A helical minibinder against an Oxalobacteraceae DUF4325 protein

The starting design is a 94-residue minibinder that lays its second helix across a strand and the neighbouring helices of its target, a DUF4325 domain-containing protein from an Oxalobacteraceae bacterium.

Target sequence: MKPSLRTPNEIGIRFLGSRDRARELRHQVEKMLAESGEVTLDFSDIQVGQSFVDELVGVLLLVRGPGVLEQLIFKSCAPNVRAAIEFVVADRYDEYVRTRAH

Starting design: MSREEEIRRELEELRRRLEAAVERKIEEIRRAESLEEAADLYEEQVFRLRMSAMGFPMEHGGNVPEHLKEALERVVRELEERLEAALEEVRRRQ

Computed backbone of the complex, before any changes:
């Protein structure tokens, strides 16, 4: 019998939304993506602001490209968190295309 | 191989990956202990489908032929319908 543990590709989002904490978490996610094809971001138990979401997800999209969106699972998101993610993705997508297209 | 044929091949590969992810999520939904848990799992996967679908034309610089964009939209709709059916199974058990 195995104990109930969080899977190795899942990370909990437990902060109140500082950009510094989002940056630290993003680096952990980047490491996990290098080791796994999928990473689950668990948004249980927190409120997050748009700047937190941008640093965590938006910068990932910019650095790794839009394919990263297939590799991320957004778990337990409240509607306002989902809306923030959608806004950030659309905003950073435009930037990504501009910096890679000529 | 033409640009359109390359995009079509990549779309088919994406479709297969999305279908696999949906089938796995359907099993999680079926095992849910409550309707609330099932609904959360459903919404999680629908959101994942939408994010993946947004990313695909972006990877091709927006130069995806219209019929392939429509094909992707149909794939997403079909997968969402499967997820909805799984959620309804759980709802009927309540």
């Amino acid at each position: 019998m195995k104990p109930s543990l969080r899977t190795p590709n899942e990370i909990g989002i437990r902060f109140l939304g500082s950009r510094d904490r989002a940056r630290e978490l993003r680096h952990q996610v980047e490491k996990m993506l290098a080791e796994s094809g999928e990473v689950t971001l668990d948004f249980s138990d927190i409120q997050v602001g748009q700047s937190f979401v941008d640093e965590l997800v938006g910068v990932l999209l910019l650095v790794r490209g839009p394919g990263v969106l297939e590799q991320l699972i957004f778990k337990s998101c409240a509607p306002n968190v989902r809306a923030a993610i959608e806004f950030v993705v659309a905003d950073r997508y435009d930037e990504y295309v501009r910096t890679r297209a000529h | 191989m033409s640009r359109e044929e390359e995009i079509r091949r990549e779309l088919e590969e994406l479709r297969r990956r999305l279908e696999a992810a949906v089938e796995r999520k359907i099993e999680e939904i079926r095992r849910a202990e409550s309707l609330e848990e099932a609904a959360d799992l459903y919404e999680e996967q629908v959101f994942r489908l939408r994010m993946s679908a947004m990313g695909f034309p972006m990877e091709h610089g927006g130069n995806v032929p219209e019929h392939l964009k429509e094909a992707l939209e149909r794939v997403v709709r079909e997968l969402e319908e499967r997820l909805e059916a799984a959620l309804e199974e759980v709802r009927r058990r309540q």

At the centre of the interface, binder F47 rests against target F74, R82, I85 and E86. Further along, binder M51 meets target F74, M54 meets target V89, and M58 lies against target P66 and Y93. Salt bridges join binder R17 to target E70, binder R24 and R48 to target E38, and binder E43 to target R82.

All structures and changes in binding described here are computed, not measured. Each variant is built on and compared with the template, meaning the best design so far.

1. Seemingly, the F47Q variant's predicted affinity is far lower than the template's. Glutamine replaces an aromatic ring that lies against target F74, R82, I85 and E86, and the variant cannot be placed reliably on the target. A flexible amide is probably a poor substitute for a broad nonpolar face next to phenylalanine and isoleucine.

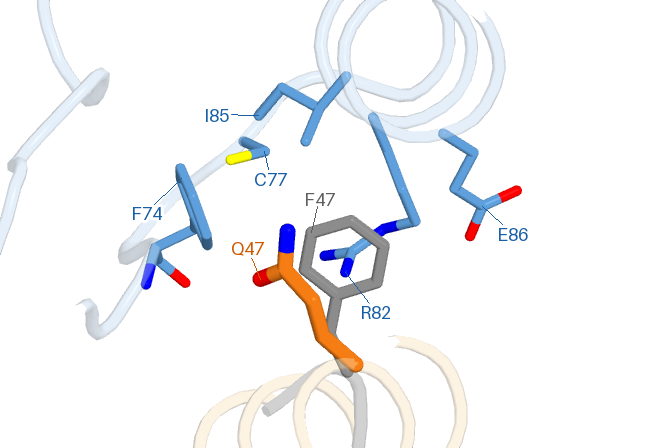
F47Q, with the old side chain in gray, the new one in orange, and target F74, R82, I85 and E86 in blue. Throughout, dashed lines are the polar contacts of just the one model drawn; the text follows the consensus of the predictions, so the two can differ.

2. There is reason to expect that R48E/M58Y makes binding much weaker. In the template, R48 pairs with target E38 and hydrogen bonds to the backbone of target E70, while M58 touches target P66 and Y93. No dependable pose emerges for the variant. Charge repulsion at 48 or a bulky ring at 58 could be responsible, but the two cannot be separated.

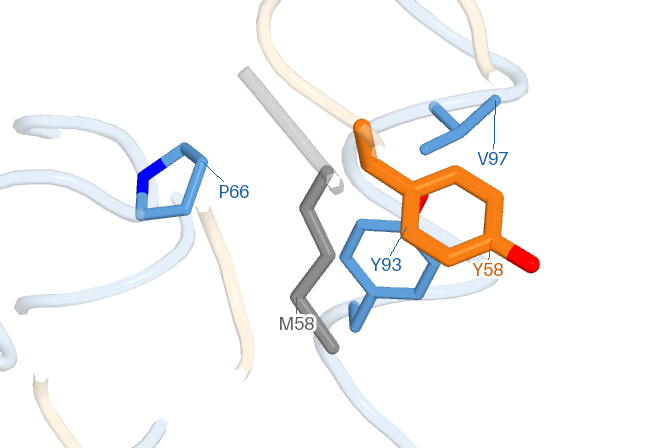
M58Y, overlaid on the template's pose, with target P66, Y93 and V97.

3. With the template as the baseline, R48K/E59S keeps predicted affinity about level. Lysine hydrogen bonds to the target backbone at L69, E70 and L72, while both salt bridges to target E38 disappear. Serine only grazes target P66 and G67, which E59 holds more closely. The new bonds may offset these losses, and the template stays unchanged.

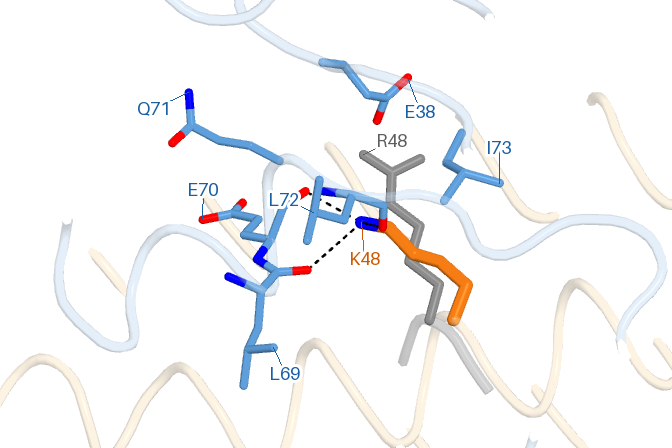
R48K with target E38, L69, E70, L72 and I73.

4. The E43D/S52D variant's computed affinity appears far lower than the template's. Binder E43 normally pairs with target R82, and S52 sits at the edge of contact with target L69 and E70. The variant's placement is uncertain. Plausibly the shorter acid at 43 reaches the arginine poorly, or the new acid at 52 repels target E70.

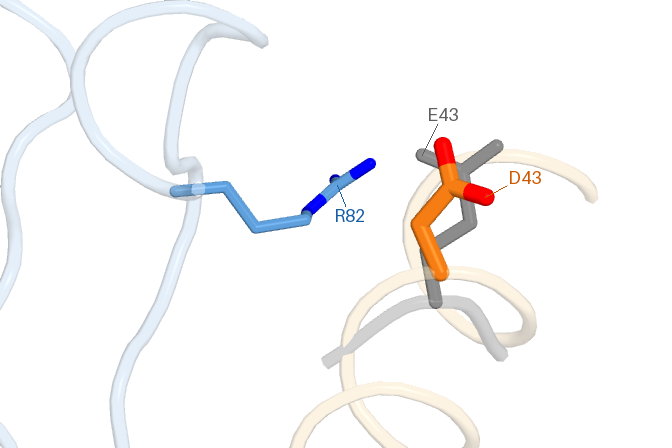
E43D with target R82.

5. E33P can be expected to make binding neither stronger nor weaker. This binder loop position has no lasting contact with the target as either residue. The salt bridge from binder R24 to target E38 drops out again, which suggests that it contributes little. The proline is not kept.

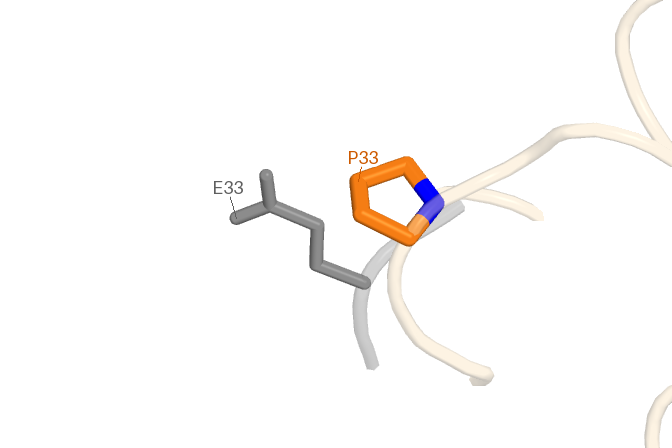
E33P, with no target residue near enough to draw.

6. Relative to the template, F47A sharply lowers predicted affinity. Alanine removes the whole ring that sits among target F74, R82, I85 and E86, and no trustworthy pose remains. Since alanine is itself nonpolar, the site seems to need size and shape as well as hydrophobicity.

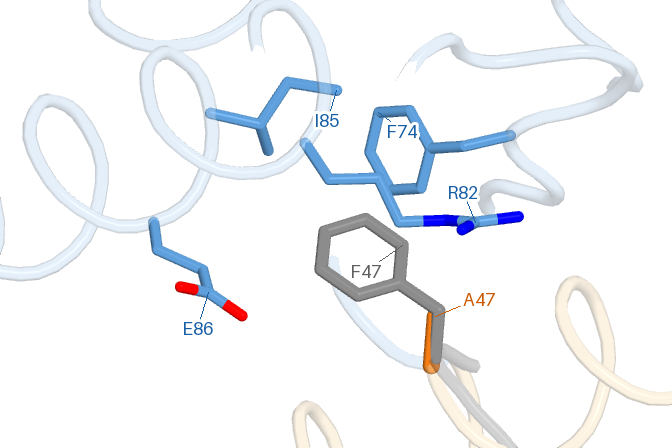
F47A, overlaid on the template's pose, with target F74, R82, I85 and E86.

7. The modelled affinity of R24K/M51A seems far below the template's. The substitutions alter the arginine paired with target E38 and truncate the methionine touching target F74, leaving the binding mode unresolved. Because variants 3 and 5 lose that salt bridge without evident cost, the missing nonpolar bulk at 51 is the likelier cause, though it is not tested alone.

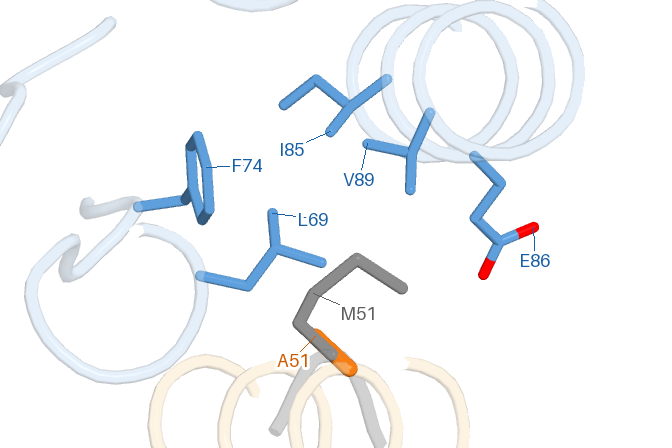
M51A, overlaid on the template's pose, with target L69, F74, I85 and V89.

8. F47E/G62W is expected to weaken binding greatly. Glutamate puts a charge where the ring meets target F74 and I85, close to the acidic target E86. Tryptophan replaces a loop glycine that only brushes target Y93. There is no reliable pose to inspect, but the earlier results at 47 suggest that losing the ring would be enough.

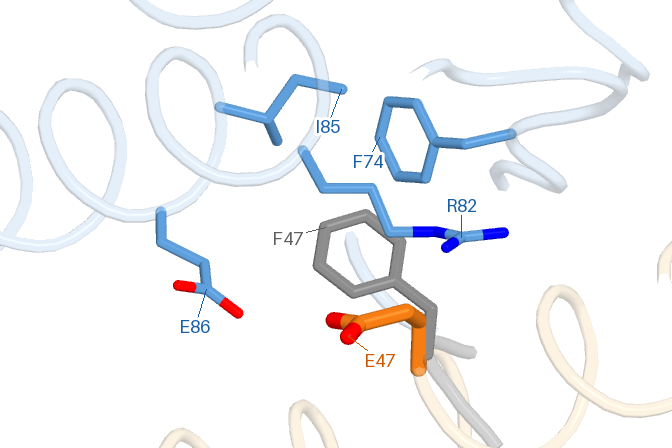
F47E, overlaid on the template's pose, with target F74, R82, I85 and E86.

9. Taking the template as the baseline, F47N lowers predicted affinity by a wide margin. Once again the binder finds no convincing placement. Asparagine is short and polar, so it presumably cannot cover target F74 and I85 as phenylalanine does.

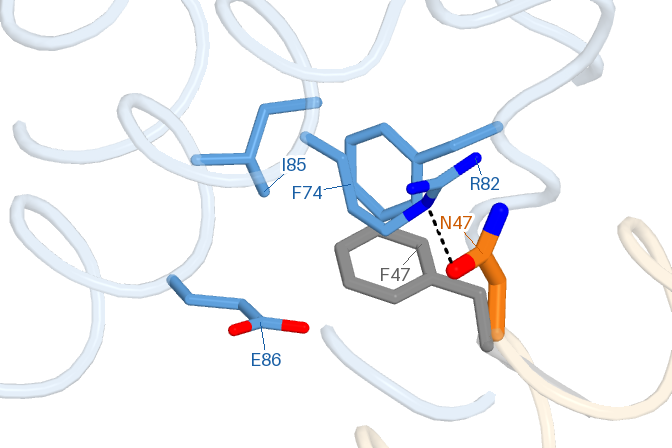
F47N with target F74, R82, I85 and E86.

10. Seemingly, E44R/E59S has lower predicted affinity than the template. E44 lies against target I73, and E59 touches target P66 and bonds to the backbone of target G67; the new contacts are uncertain. E59S is tolerated in variant 3, so suspicion falls on the arginine, which may place a positive charge too near target K75.

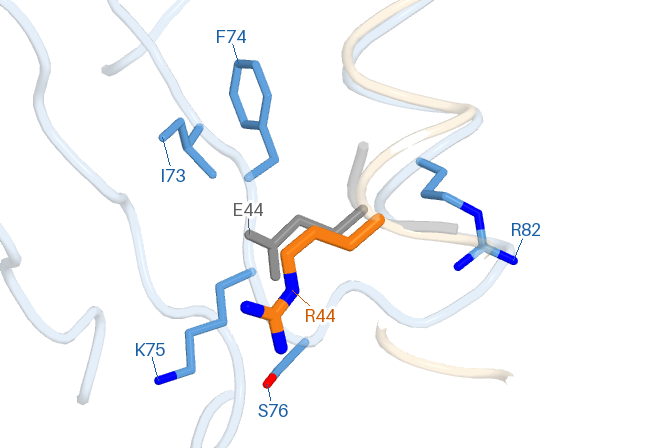
E44R with target I73, F74, K75, S76 and R82.

11. There is reason to expect that R48H makes binding much stronger, and this variant becomes the template. Histidine keeps the hydrogen bond to the backbone of target E70 and the contact with target I73, and now also nestles against target E70. Both salt bridges to target E38 are lost. A compact ring that can donate a hydrogen bond may fit here better than the long, flexible arginine or lysine, although the modest change in contacts does not fully explain so large a gain.

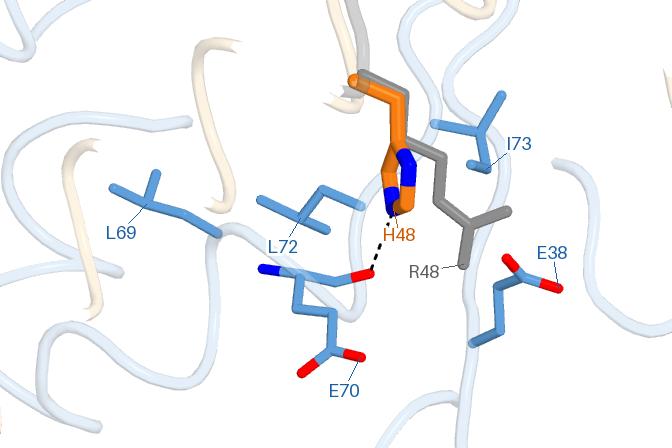
R48H with target E38, L69, E70, L72 and I73.

12. Against the new template, E44F/M51Y greatly reduces computed affinity. In that template, E44 lies along target I73 and K75, and M51 touches target V89. With aromatic residues at both positions, no pose is well supported. Either ring may crowd the interface, and the tyrosine hydroxyl may lack a partner in nonpolar surroundings.

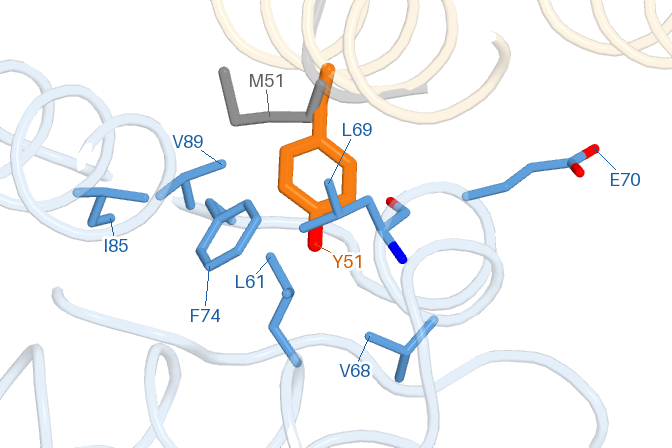
M51Y, overlaid on the template's pose, with target L61, L69, F74, I85 and V89.

13. The E44M/M54L variant's predicted affinity looks far lower than the template's. Methionine at 44 preserves the contacts with target I73 and K75 but has no charge to complement the lysine. Leucine at 54 loses touch with target V89, and binder H48 no longer leans on target E70. Both the lost charge and leucine's shorter reach could contribute.

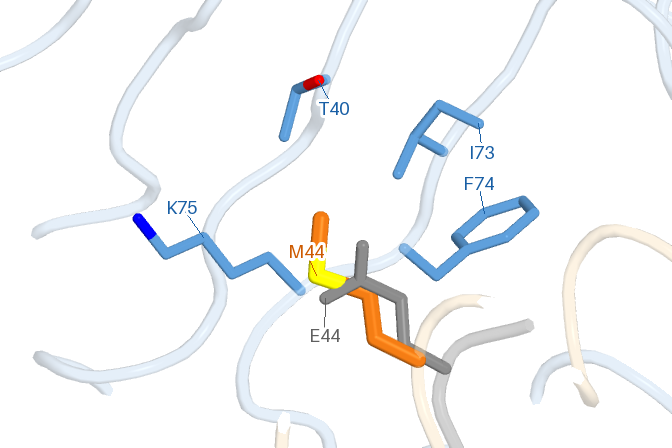
E44M with target T40, I73, F74 and K75.

14. Much weaker binding is also expected from E44M/Q94S. Here M44 touches target K75 and C77 and leaves target I73, while binder residue 94 has no stable contact before or after. Binder M51 gains target I85 and M58 gains target V89, but E59 slips off target P66. E44M is common to this variant and the last, which suggests that glutamate supplies more than packing.

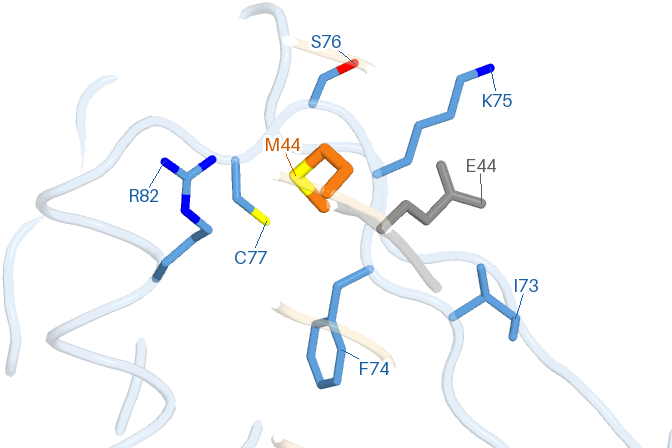
E44M with target I73, K75, S76 and C77.

15. With the template as the baseline, D40E/K69R raises predicted affinity, and both substitutions are carried forward. D40 makes no steady contact, whereas glutamate, one methylene longer, hydrogen bonds to target S76. Binder residue 69, on the third helix, engages the target in neither form. The added reach at 40 is the more natural explanation, though no variant isolates it.

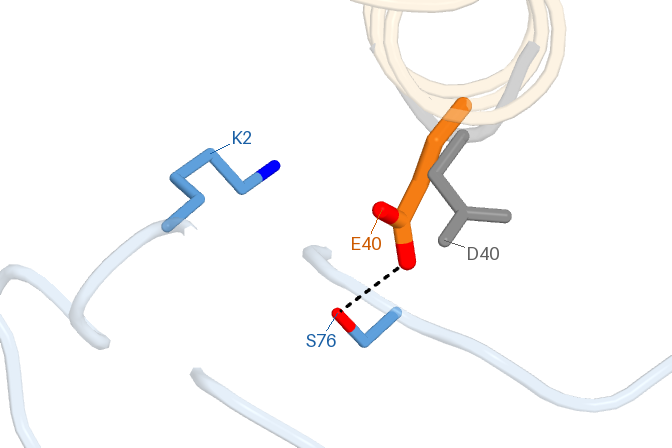
D40E with target K2 and S76.

16. The modelled affinity of E44D/F47E appears far below the template's. Aspartate at 44 keeps target K75 and bonds to the backbone of target S76, but gives up target I73. Glutamate at 47 still touches target F74 and R82, yet loses target I85 and sits near the like charge of target E86. Further along, binder M54 and P57 leave target Y93, and M58 leaves target R92. Repulsion and poorer packing at the centre may loosen the rest of the helix.

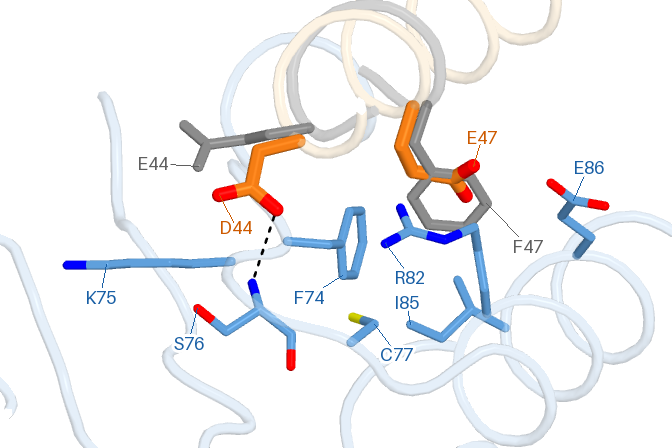
E44D/F47E with target F74, K75, S76, R82, I85 and E86.

17. There is reason to expect that R50Y/M51L strengthens binding, and the pair joins the template. Leucine contacts both target F74 and V89, where methionine reaches only the latter. Tyrosine just skims target E86, replacing an arginine with no steady contact, and binder R17 stops packing against target E70. The branched leucine probably fills the nonpolar patch better, but a share for tyrosine cannot be excluded.

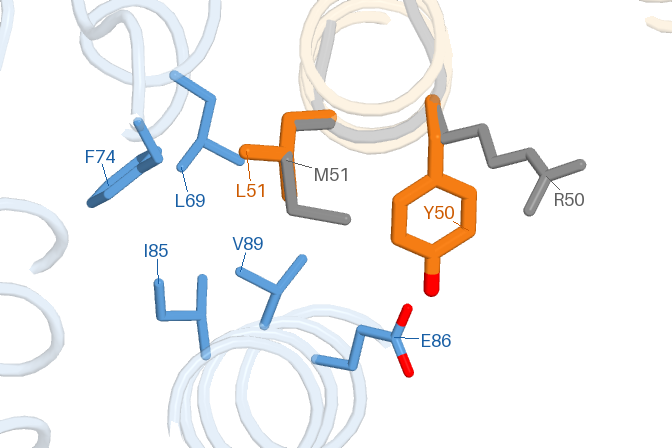
R50Y/M51L with target L69, F74, I85, E86 and V89.

18. Compared with the template, M58E/E59N lowers predicted affinity steeply. M58 lies among target P66, R92, Y93 and Y96; glutamate keeps the proline contact, hydrogen bonds to target Y93 and pairs with target R100. N59 retains the backbone bond to target G67 and adds a bond to target E70, but leaves target P66. The binder shifts, so that H48 loses its hold on target E70 and E44 leaves target I73. The new polar contacts apparently do not repay the lost packing.

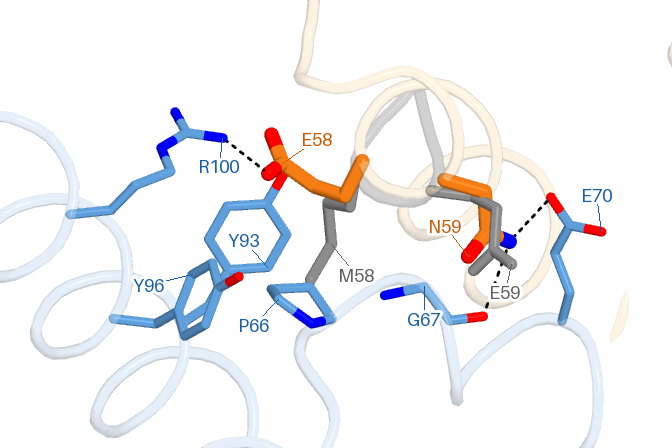
M58E/E59N, with the template overlaid on the new pose, beside target P66, G67, E70, Y93 and R100.

19. Seemingly, the L51G variant's computed affinity is far lower than the template's. Glycine gives up target F74 and V89 and comes only marginally within reach of target P66 and L69. The pose moves, separating binder F47 from target R82, P57 from target Y93 and M58 from target R92. Removing the side chain probably leaves a cavity, and glycine may also destabilize the helix.

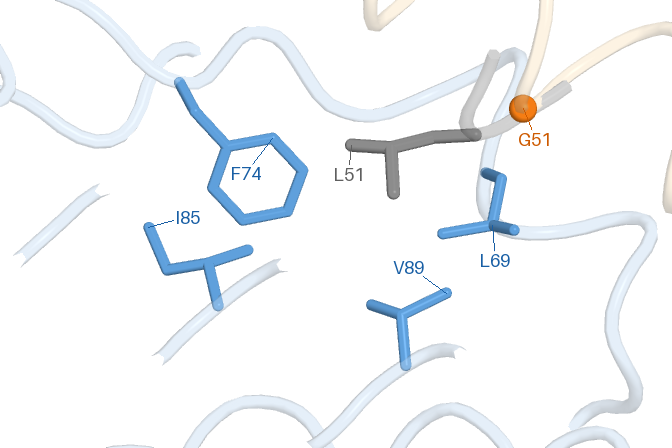
L51G with target L69, F74, I85 and V89.

The best design is variant 17, which carries D40E/R48H/R50Y/M51L/K69R. It is predicted to bind far better than the starting design, and its interface is modelled with confidence.

Final design: MSREEEIRRELEELRRRLEAAVERKIEEIRRAESLEEAAELYEEQVFHLYLSAMGFPMEHGGNVPEHLREALERVVRELEERLEAALEEVRRRQ

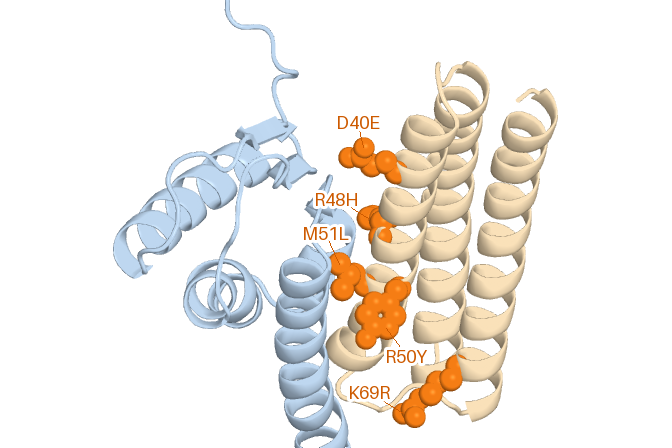
The final complex, with the target in pale blue, the binder in pale orange, and side chains that differ from the start as orange spheres.

The predictions favor a helix that presents a continuous nonpolar stripe to this target. Binder F47 covers target F74 and I85, and every variant that replaces it fares far worse. A medium-sized aliphatic residue at binder position 51, leucine in the best design, spans target F74 and V89. Binder M54, P57 and M58 extend the stripe over target Y93, with M58 also reaching target P66, R92 and Y96, although the evidence for both methionines comes from paired substitutions.

Around that stripe, the predictions favor polar residues of suitable length: histidine at binder position 48 against target E70 and I73, glutamate at 44 beside target K75, and probably glutamate at 40 reaching target S76. Salt bridges to target E38 appear dispensable. The changes to avoid are small or polar residues at binder position 47, a cavity at 51 and, more tentatively, the removal of the acid at 44 or the exchange of packing at 58 for polar bonds.